Side-chain swaps in a nanobody against a putative quinol monooxygenase from Rubritalea

Target sequence: MRLAVVVARFCEHKKLDMIAKKINLRAEVGCADALAALLVFMVEESKPEPGCVEYVLYQQKEEPEEFFLIEVWESGEHLEAHKQTAHFAQFKEKAPALVASKSSEELNHFL

Starting nanobody, numbered sequentially along the chain: QVQLVESGGGLVQPGGSLRLSCAASGIIFRLAVAGWYRQAPGKQRELVARSITSSSTSYADSVKGRFTISRDNDKSTVYLQMNSLKPEDTAVYYCNIVVVPRASFDLIDSWGQGTQVTVSS

A model of the two together, with the target as the first chain:
């Protein structure tokens, strides 16, 4: 058995294990460039982590204070490991002064 | 520890062109938010152009279609190509770099010394 069974298990496995999140962040007044720099740093440090499938930053074109991240992790364990990193600790330390509001949404990951 | 060296200003006739350069040292430039600001006498400093990455740029309405920000990450340099210059563009132009360097995790917000651009007939 057979290429079809291996393919089915691969697709099913990927679908069931992954964690996908959208993190919404609005910068404090005057802090858009500083928040952008911190988030670019987070992207650079986070992309090479084990289990990081996607870590992409967006900024609204018409609202420079508005940012969001799309994060996809292979598993909850990989996401928990991410939260233990030095760069995550630095984000937690620096973000409160730069961020006016933050929210998080879980997503369904397609493909 | 970040040192910014601006160049390329000068006197030019209306309709002319100038290219400003800002060379940065002491940072990983590809991670930086880079920008050009200007300040005319008696006015507030204003954003002219911003580059977050090589593909993400924004411009003040007054310069759209005339000015182009670009960067060369290998040379740690950000550029402002200024075309179709007008007397209203007369100002001191400042480079700004905002970055979190890996080595220290400090947030750095640095400014150049400024370079004069004068557009007059």
């Amino acid at each position: 058995m057979r290429l079809a069974v291996v393919v089915a298990r691969f697709c099913e496995h990927k679908k069931l294990d992954m964690i996908a999140k959208k993190i919404n962040l609005r910068a404090e007044v005057g802090c858009a460039d500083a928040l952008a720099a911190l988030l670019v740093f987070m992207v650079e440090e986070s992309k090479p982590e084990p289990g990081c499938v996607e870590y992409v930053l967006y900024q609204q074109k018409e609202e420079p204070e508005e940012f969001f991240l799309i994060e996809v992790w292979e598993s909850g364990e990989h996401l928990e490991a991410h939260k233990q990193t030095a760069h995550f600790a630095q984000f937690k330390e620096k973000a409160p002064a730069l961020v006016a509001s933050k929210s998080s949404e879980e997503l369904n990951h397609f493909l | 520890q970040v040192q910014l060296v601006e160049s390329g200003g000068g006197l030019v006739q209306p309709g002319g062109s100038l290219r400003l350069s800002c060379a940065a040292s002491g940072i990983i430039f590809r991670l930086a938010v880079a920008g050009w600001y200007r300040q005319a006498p008696g006015k507030q400093r204003e954003l002219v152009a911003r580059s977050i990455t090589s593909s993400s740029t924004s411009y003040a309405d007054s310069v759209k279609g005339r000015f182009t920000i670009s960067r060369d990450n290998d040379k740690s340099t950000v550029y402002l190509q200024m075309n179709s210059l007008k007397p209203e563009d007369t100002a001191v132009y400042y480079c700004n770099i905002v970055v979190v360097p890996r080595a220290s995790f400090d947030l750095i917000d640095s400014w150049g010394q400024g370079t004069q651009v004068t557009v007059s007939s």

All structures and binding effects here are computed by a model, not measured.

1. With F105I+L107T, the nanobody's predicted association with the target seems to deteriorate. In the starting CDR3, F105 rests against target F41 and Q90 and makes a backbone hydrogen bond to target K94, while L107 covers target A34. The swaps remove an aromatic ring and put a small polar group in place of leucine, which probably weakens this hydrophobic contact. The variant cannot be placed reliably on the target, so the starting sequence remains the working design.

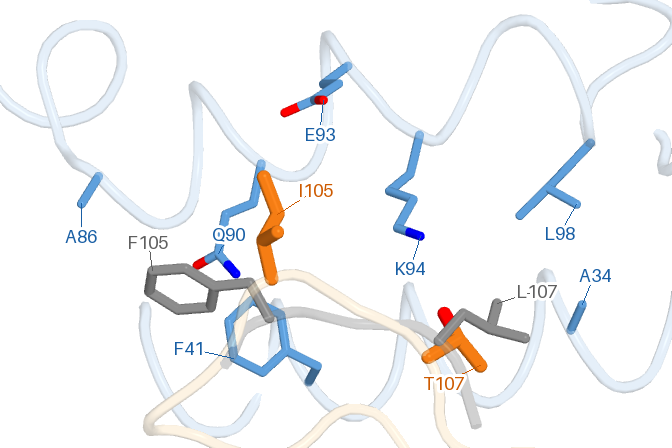
F105I+L107T near target A34, F41, Q90 and K94, with old side chains gray, new ones orange and target residues blue. The close-ups each come from a single predicted structure, whose polar contacts are dashed; the text follows the consensus of the predictions, so the two can differ.

2. After V33Y+D106V, the binder is expected to hold on far more loosely than the working design does. Binder V33, in CDR1, fits against D33, A36 and A37 on a target helix, whereas binder D106 only grazes target K94. Alanines let a partner approach closely, so tyrosine may be too bulky here. With both swaps made together and no dependable bound structure, that remains a guess.

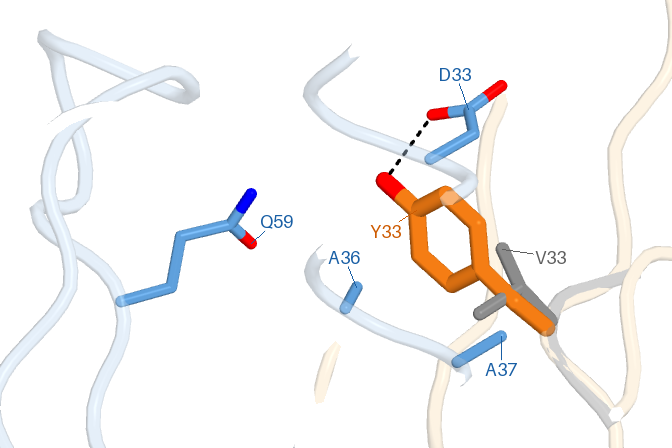
V33Y beside target D33, A36, A37 and Q59.

3. Where V33T+R102H is made, predicted affinity slips. Threonine is about the size of valine but brings a hydroxyl to the spot facing the target's alanines. Binder R102 forms a salt bridge with target E45, which a shorter, mostly neutral histidine is unlikely to keep. Either change could be responsible, and the new contacts are uncertain.

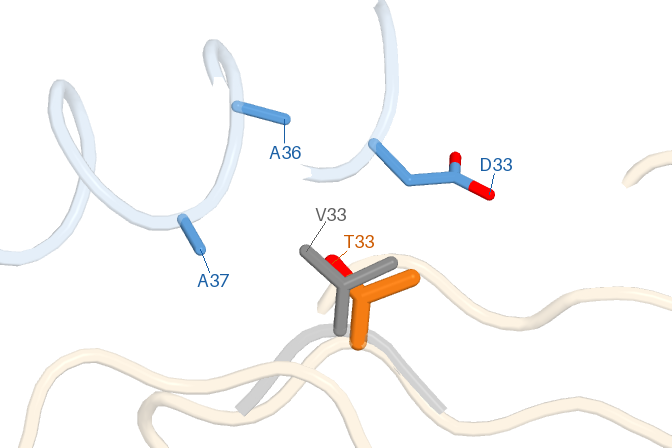
V33T beside target D33, A36 and A37.

4. Following V33H+F105M, the nanobody is predicted to bind much more weakly. Histidine puts a polar ring where binder V33 meets target A36 and A37. Methionine keeps binder position 105 hydrophobic but lacks the flat face that phenylalanine offers target F41. The model finds no convincing arrangement, so crowding and lost aromatic contact are only plausible explanations.

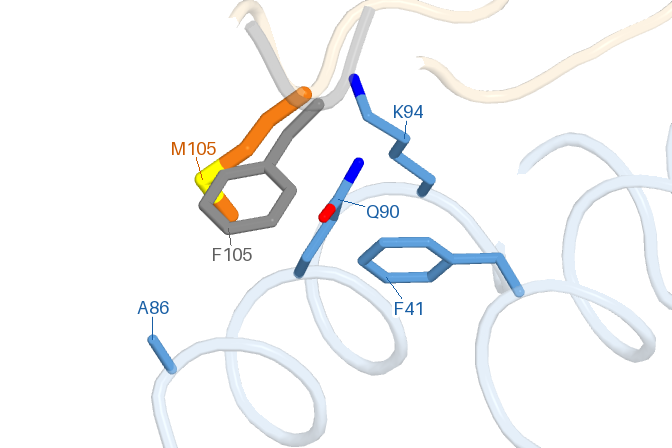
F105M among target F41, A86, Q90 and K94.

5. With R50Y+V100W, the modelled association seems to deteriorate sharply. Binder R50, in CDR2, forms a salt bridge with target D33, and tyrosine has no charge to replace it. Binder V100 nestles against target L38 and F41, where tryptophan may not find room. How this variant would sit on the target is unresolved.

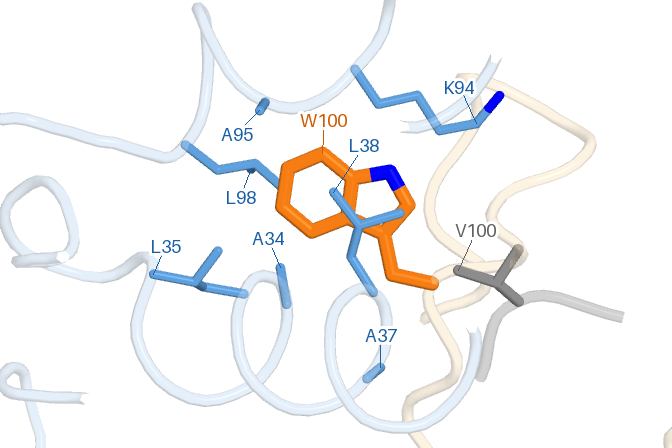
V100W laid onto the working design's pose, near target A34, A37, L38, K94 and L98.

6. After R30E+L107I, the binder is predicted to hold on about as tightly as the working design does. Binder R30 loses its salt bridge to target E44, and the glutamate finds no lasting partner. Binder I107 keeps the contact with target A34 and also reaches target K94 and L98. Either the bridge matters little or the added packing offsets its loss. Neither swap is carried forward.

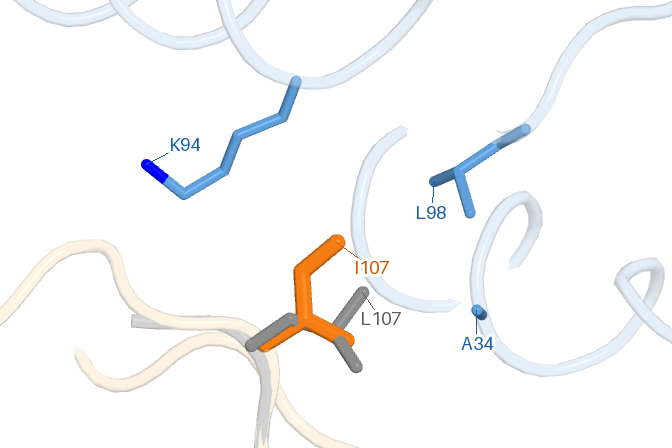
L107I beside target A34, K94 and L98.

7. Where R50Q+D106P is made, computed affinity falls steeply. Glutamine can form hydrogen bonds but cannot balance the charge of target D33 as binder R50 does. Binder D106 has little contact to lose, though proline could bend the backbone between F105 and L107, its interface neighbours in CDR3. No trustworthy complex emerges to separate these possibilities.

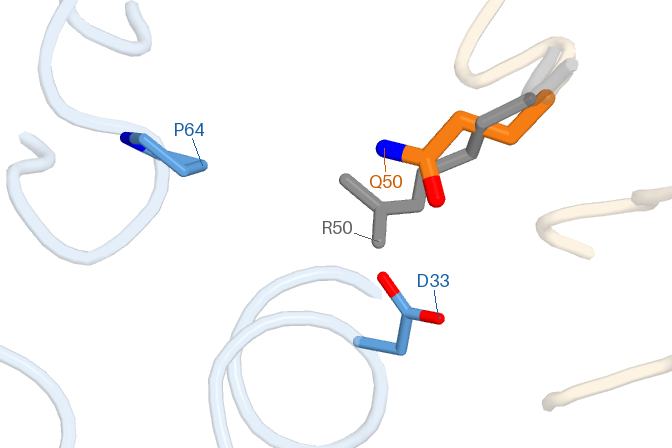
R50Q laid onto the working design's pose, near target D33 and P64.

8. Following F105K+L107W, the nanobody is expected to bind far more weakly. Lysine replaces the ring lying against target F41 and would bring a positive charge near target K94. Tryptophan demands much more space than leucine beside target A34. Both seem poor matches, although the variant's bound position is unclear.

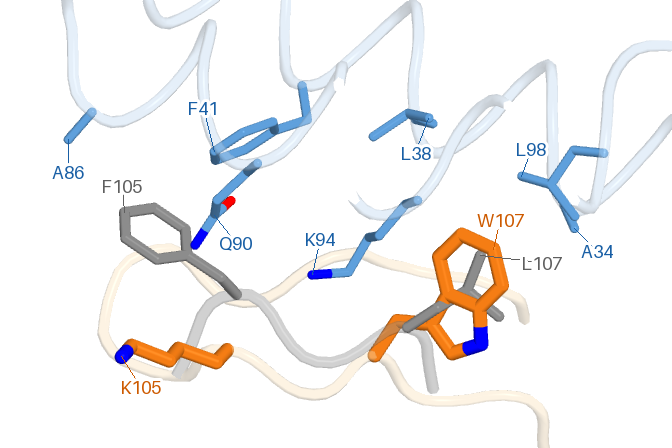
F105K+L107W among target A34, L38, F41, Q90, K94 and L98.

9. With N96D+F105H, the predicted association seems to deteriorate. Binder N96 lies just within reach of target D33, so an aspartate there could repel it. Histidine retains a ring at binder position 105, but a smaller, more polar one that probably suits target F41 less well. These inferences rest on the old contacts, since the new ones cannot be assigned reliably.

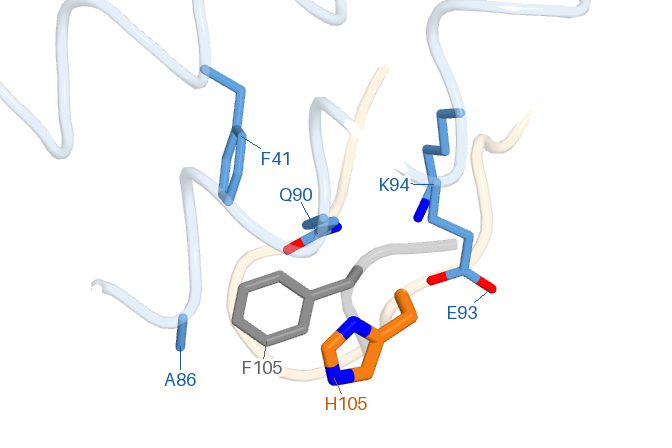
F105H among target F41, A86, Q90, E93 and K94.

10. After L31R+R50D, the modelled binder holds on far more loosely than the working design does. Binder L31 lies against target V40 and E44; arginine might suit the glutamate but is a poorer partner for the valine. R50D turns the binder's salt bridge with target D33 into a likely repulsion. The model settles on no clear complex, but every design lacking R50 has fared much worse, which suggests that its charge matters.

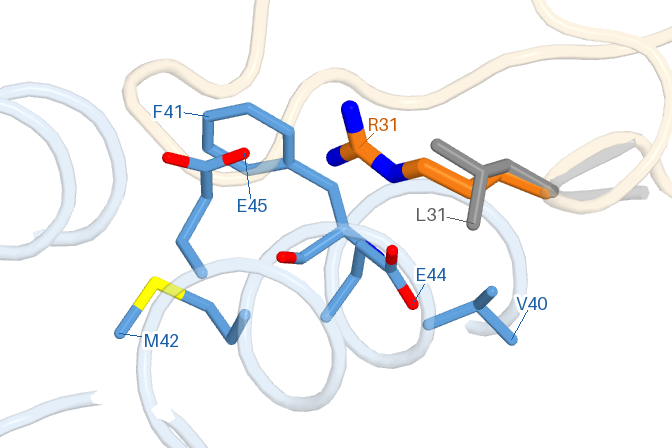
L31R laid onto the working design's pose, near target V40, F41, E44 and E45.

11. Where S58N+P101D is made, predicted affinity climbs steeply. Neither original residue has a persistent target contact. The new N58, in CDR2, brushes target K61 and P64, while binder D101 still has no steady partner. Elsewhere, binder K64 gains a salt bridge to target E62, and binder R102 loses its close packing against target E45 but keeps their salt bridge. Replacing proline may let CDR3 settle differently, and the added bridge may help, but neither swap can be credited alone. This becomes the working design.

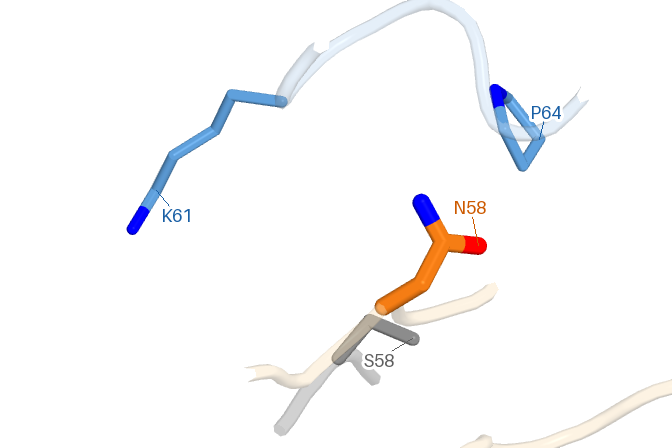
S58N beside target K61 and P64.

12. Following L31A+R102K, the nanobody is predicted to bind much more weakly. Alanine at binder position 31 scarcely reaches target V40 and E44, which leucine covers. In the working design, R102 bridges to both target E44 and E45; lysine keeps the E45 bridge and a contact with target F41 but loses E44. Arginine's broad charged head seems better at spanning neighbouring acids, though the lost leucine packing may matter as much.

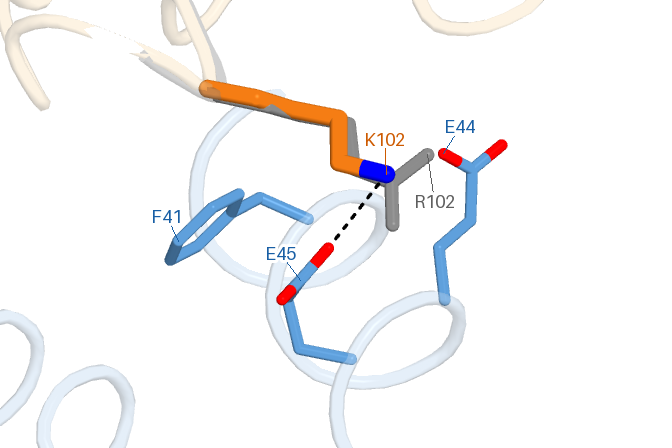
R102K beside target F41, E44 and E45.

13. With I28T+D109N, the computed association seems to improve. One swap makes CDR1 more polar and the other removes a negative charge from CDR3, but neither position engages the target steadily before or after. The only contact change is that binder V98 no longer rests against target A37, so the contacts do not explain the gain. Both swaps join the working design.

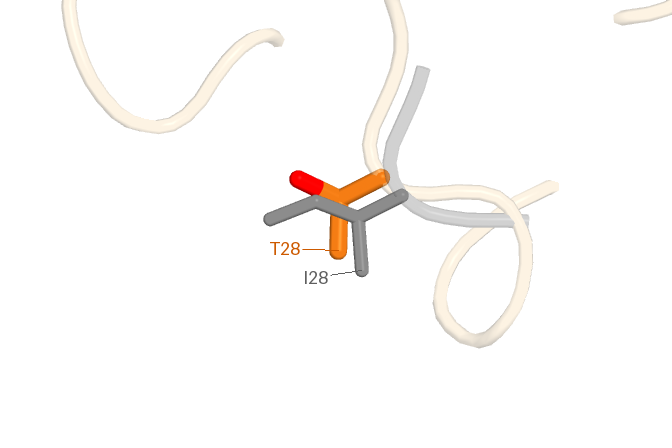
I28T, with no target residue close enough to be drawn.

14. After S54E+S56A, the binder is expected to hold on more tightly than the working design does. In CDR2, E54 has no regular target partner and A56 only skims target Q59, just like the serines they replace. Around them, binder I52 now meets target A36, binder N58 hydrogen-bonds to target Q59, and binder V98 regains target A37. The benefit may therefore be indirect, through better seating of the loop. Both swaps are carried forward.

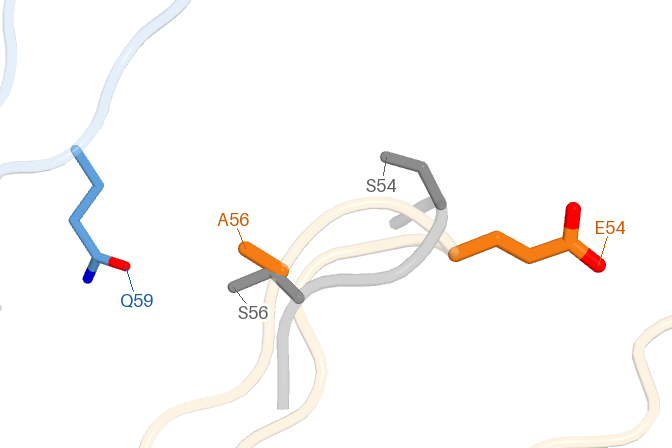
S54E+S56A shown with target Q59.

15. Where R30S+V100F is made, modelled affinity drops sharply. Binder S30 gives up the bridge to target E44, while binder F100 keeps target L38 and F41 and adds K94. Binder R102 and L107 gain contact with target F41 and L98 respectively, but R102 loses both its packing and its bridge with target E44, and binder V98 loses target A37. Since losing R30 is tolerated in design 6, the larger ring may be displacing its neighbours, or target E44 may need at least one arginine partner.

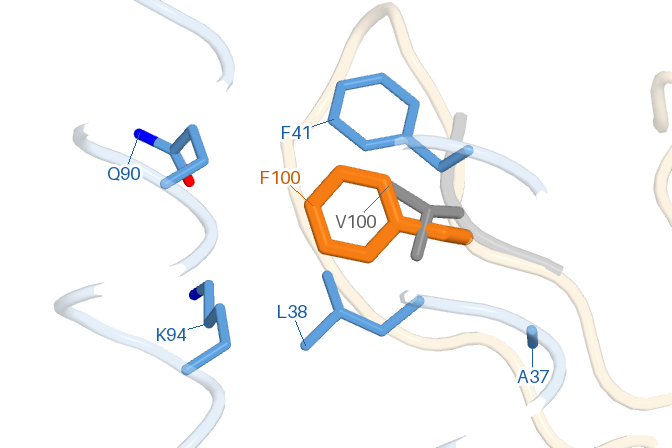
V100F among target A37, L38, F41, Q90 and K94.

16. Following V33I+L107I, the nanobody is predicted to bind more weakly. Both isoleucines keep the old partners: target D33, A36 and A37 for binder position 33, and target A34 for position 107. However, the contacts gained in design 14 by binder I52, N58 and V98 all disappear. One extra carbon at position 33 may be enough to prop the binder away from the helix, although L107I could contribute.

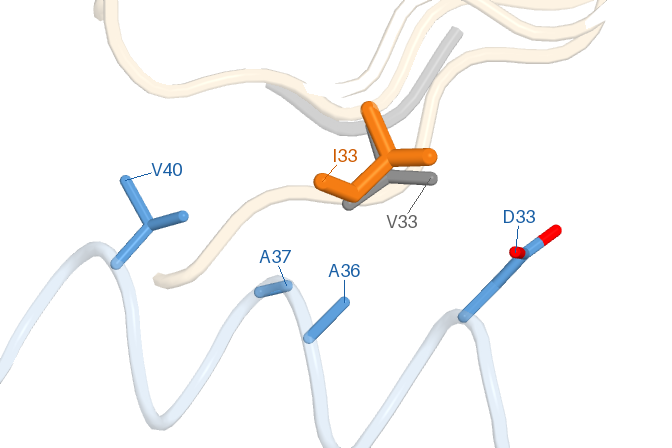
V33I beside target D33, A36, A37 and V40.

17. With V99T+L107I, the predicted association seems to deteriorate. Binder position 99 makes only glancing contact with target A37 as either residue, and binder I107 adds target K94 to its contact with A34. Meanwhile binder V98 loses target A37, and binder R102 loses its packing and salt bridge with target E44. A small shift in CDR3 may cost more than the new contact returns. The working design is unchanged.

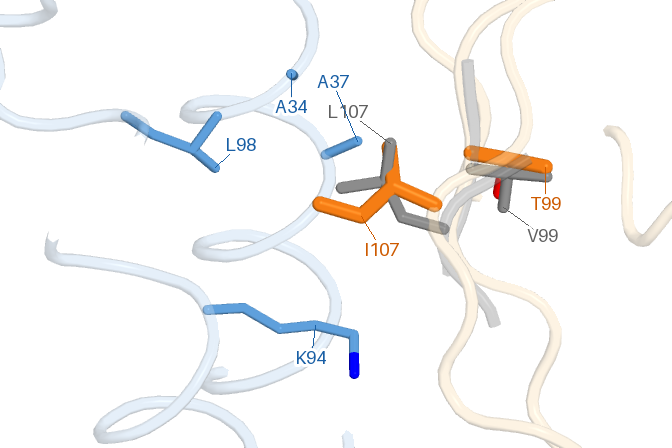
V99T+L107I near target A34, A37, K94 and L98.

The best overall is design 14, which carries I28T+S54E+S56A+S58N+P101D+D109N and is predicted to bind far more strongly than the starting nanobody.

Final sequence: QVQLVESGGGLVQPGGSLRLSCAASGITFRLAVAGWYRQAPGKQRELVARSITESATNYADSVKGRFTISRDNDKSTVYLQMNSLKPEDTAVYYCNIVVVDRASFDLINSWGQGTQVTVSS

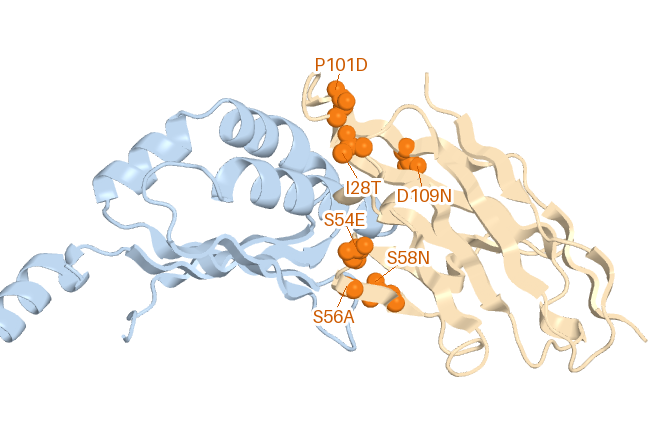
The whole final complex, with the target pale blue, the binder pale orange and the side chains that differ from the start as orange spheres.

Against this target, the predictions favor a close hydrophobic fit along the helix bearing A34, A36, A37, L38, V40 and F41. On the binder, that means compact valines at 33, 98 and 100, leucines at 31 and 107, support from I52 and T53, and phenylalanine at 105 against target F41, A86 and Q90. They also favor partners for the acids flanking this patch: binder R50 and the hydrogen-bonding framework residue Y37 for target D33, and binder R102 for target E44 and E45. Binder R30 also pairs with target E44 but appears more dispensable.

The predicted gains come from swaps outside this core, including an asparagine at binder position 58 that comes to hydrogen-bond with target Q59. Because all swaps come in pairs, preferences at single positions remain inferences. Within that limit, the predictions favor refining the edges while avoiding extra bulk at binder positions 33 and 100, polar groups at 33, and any replacement of L31, R50, R102 or F105.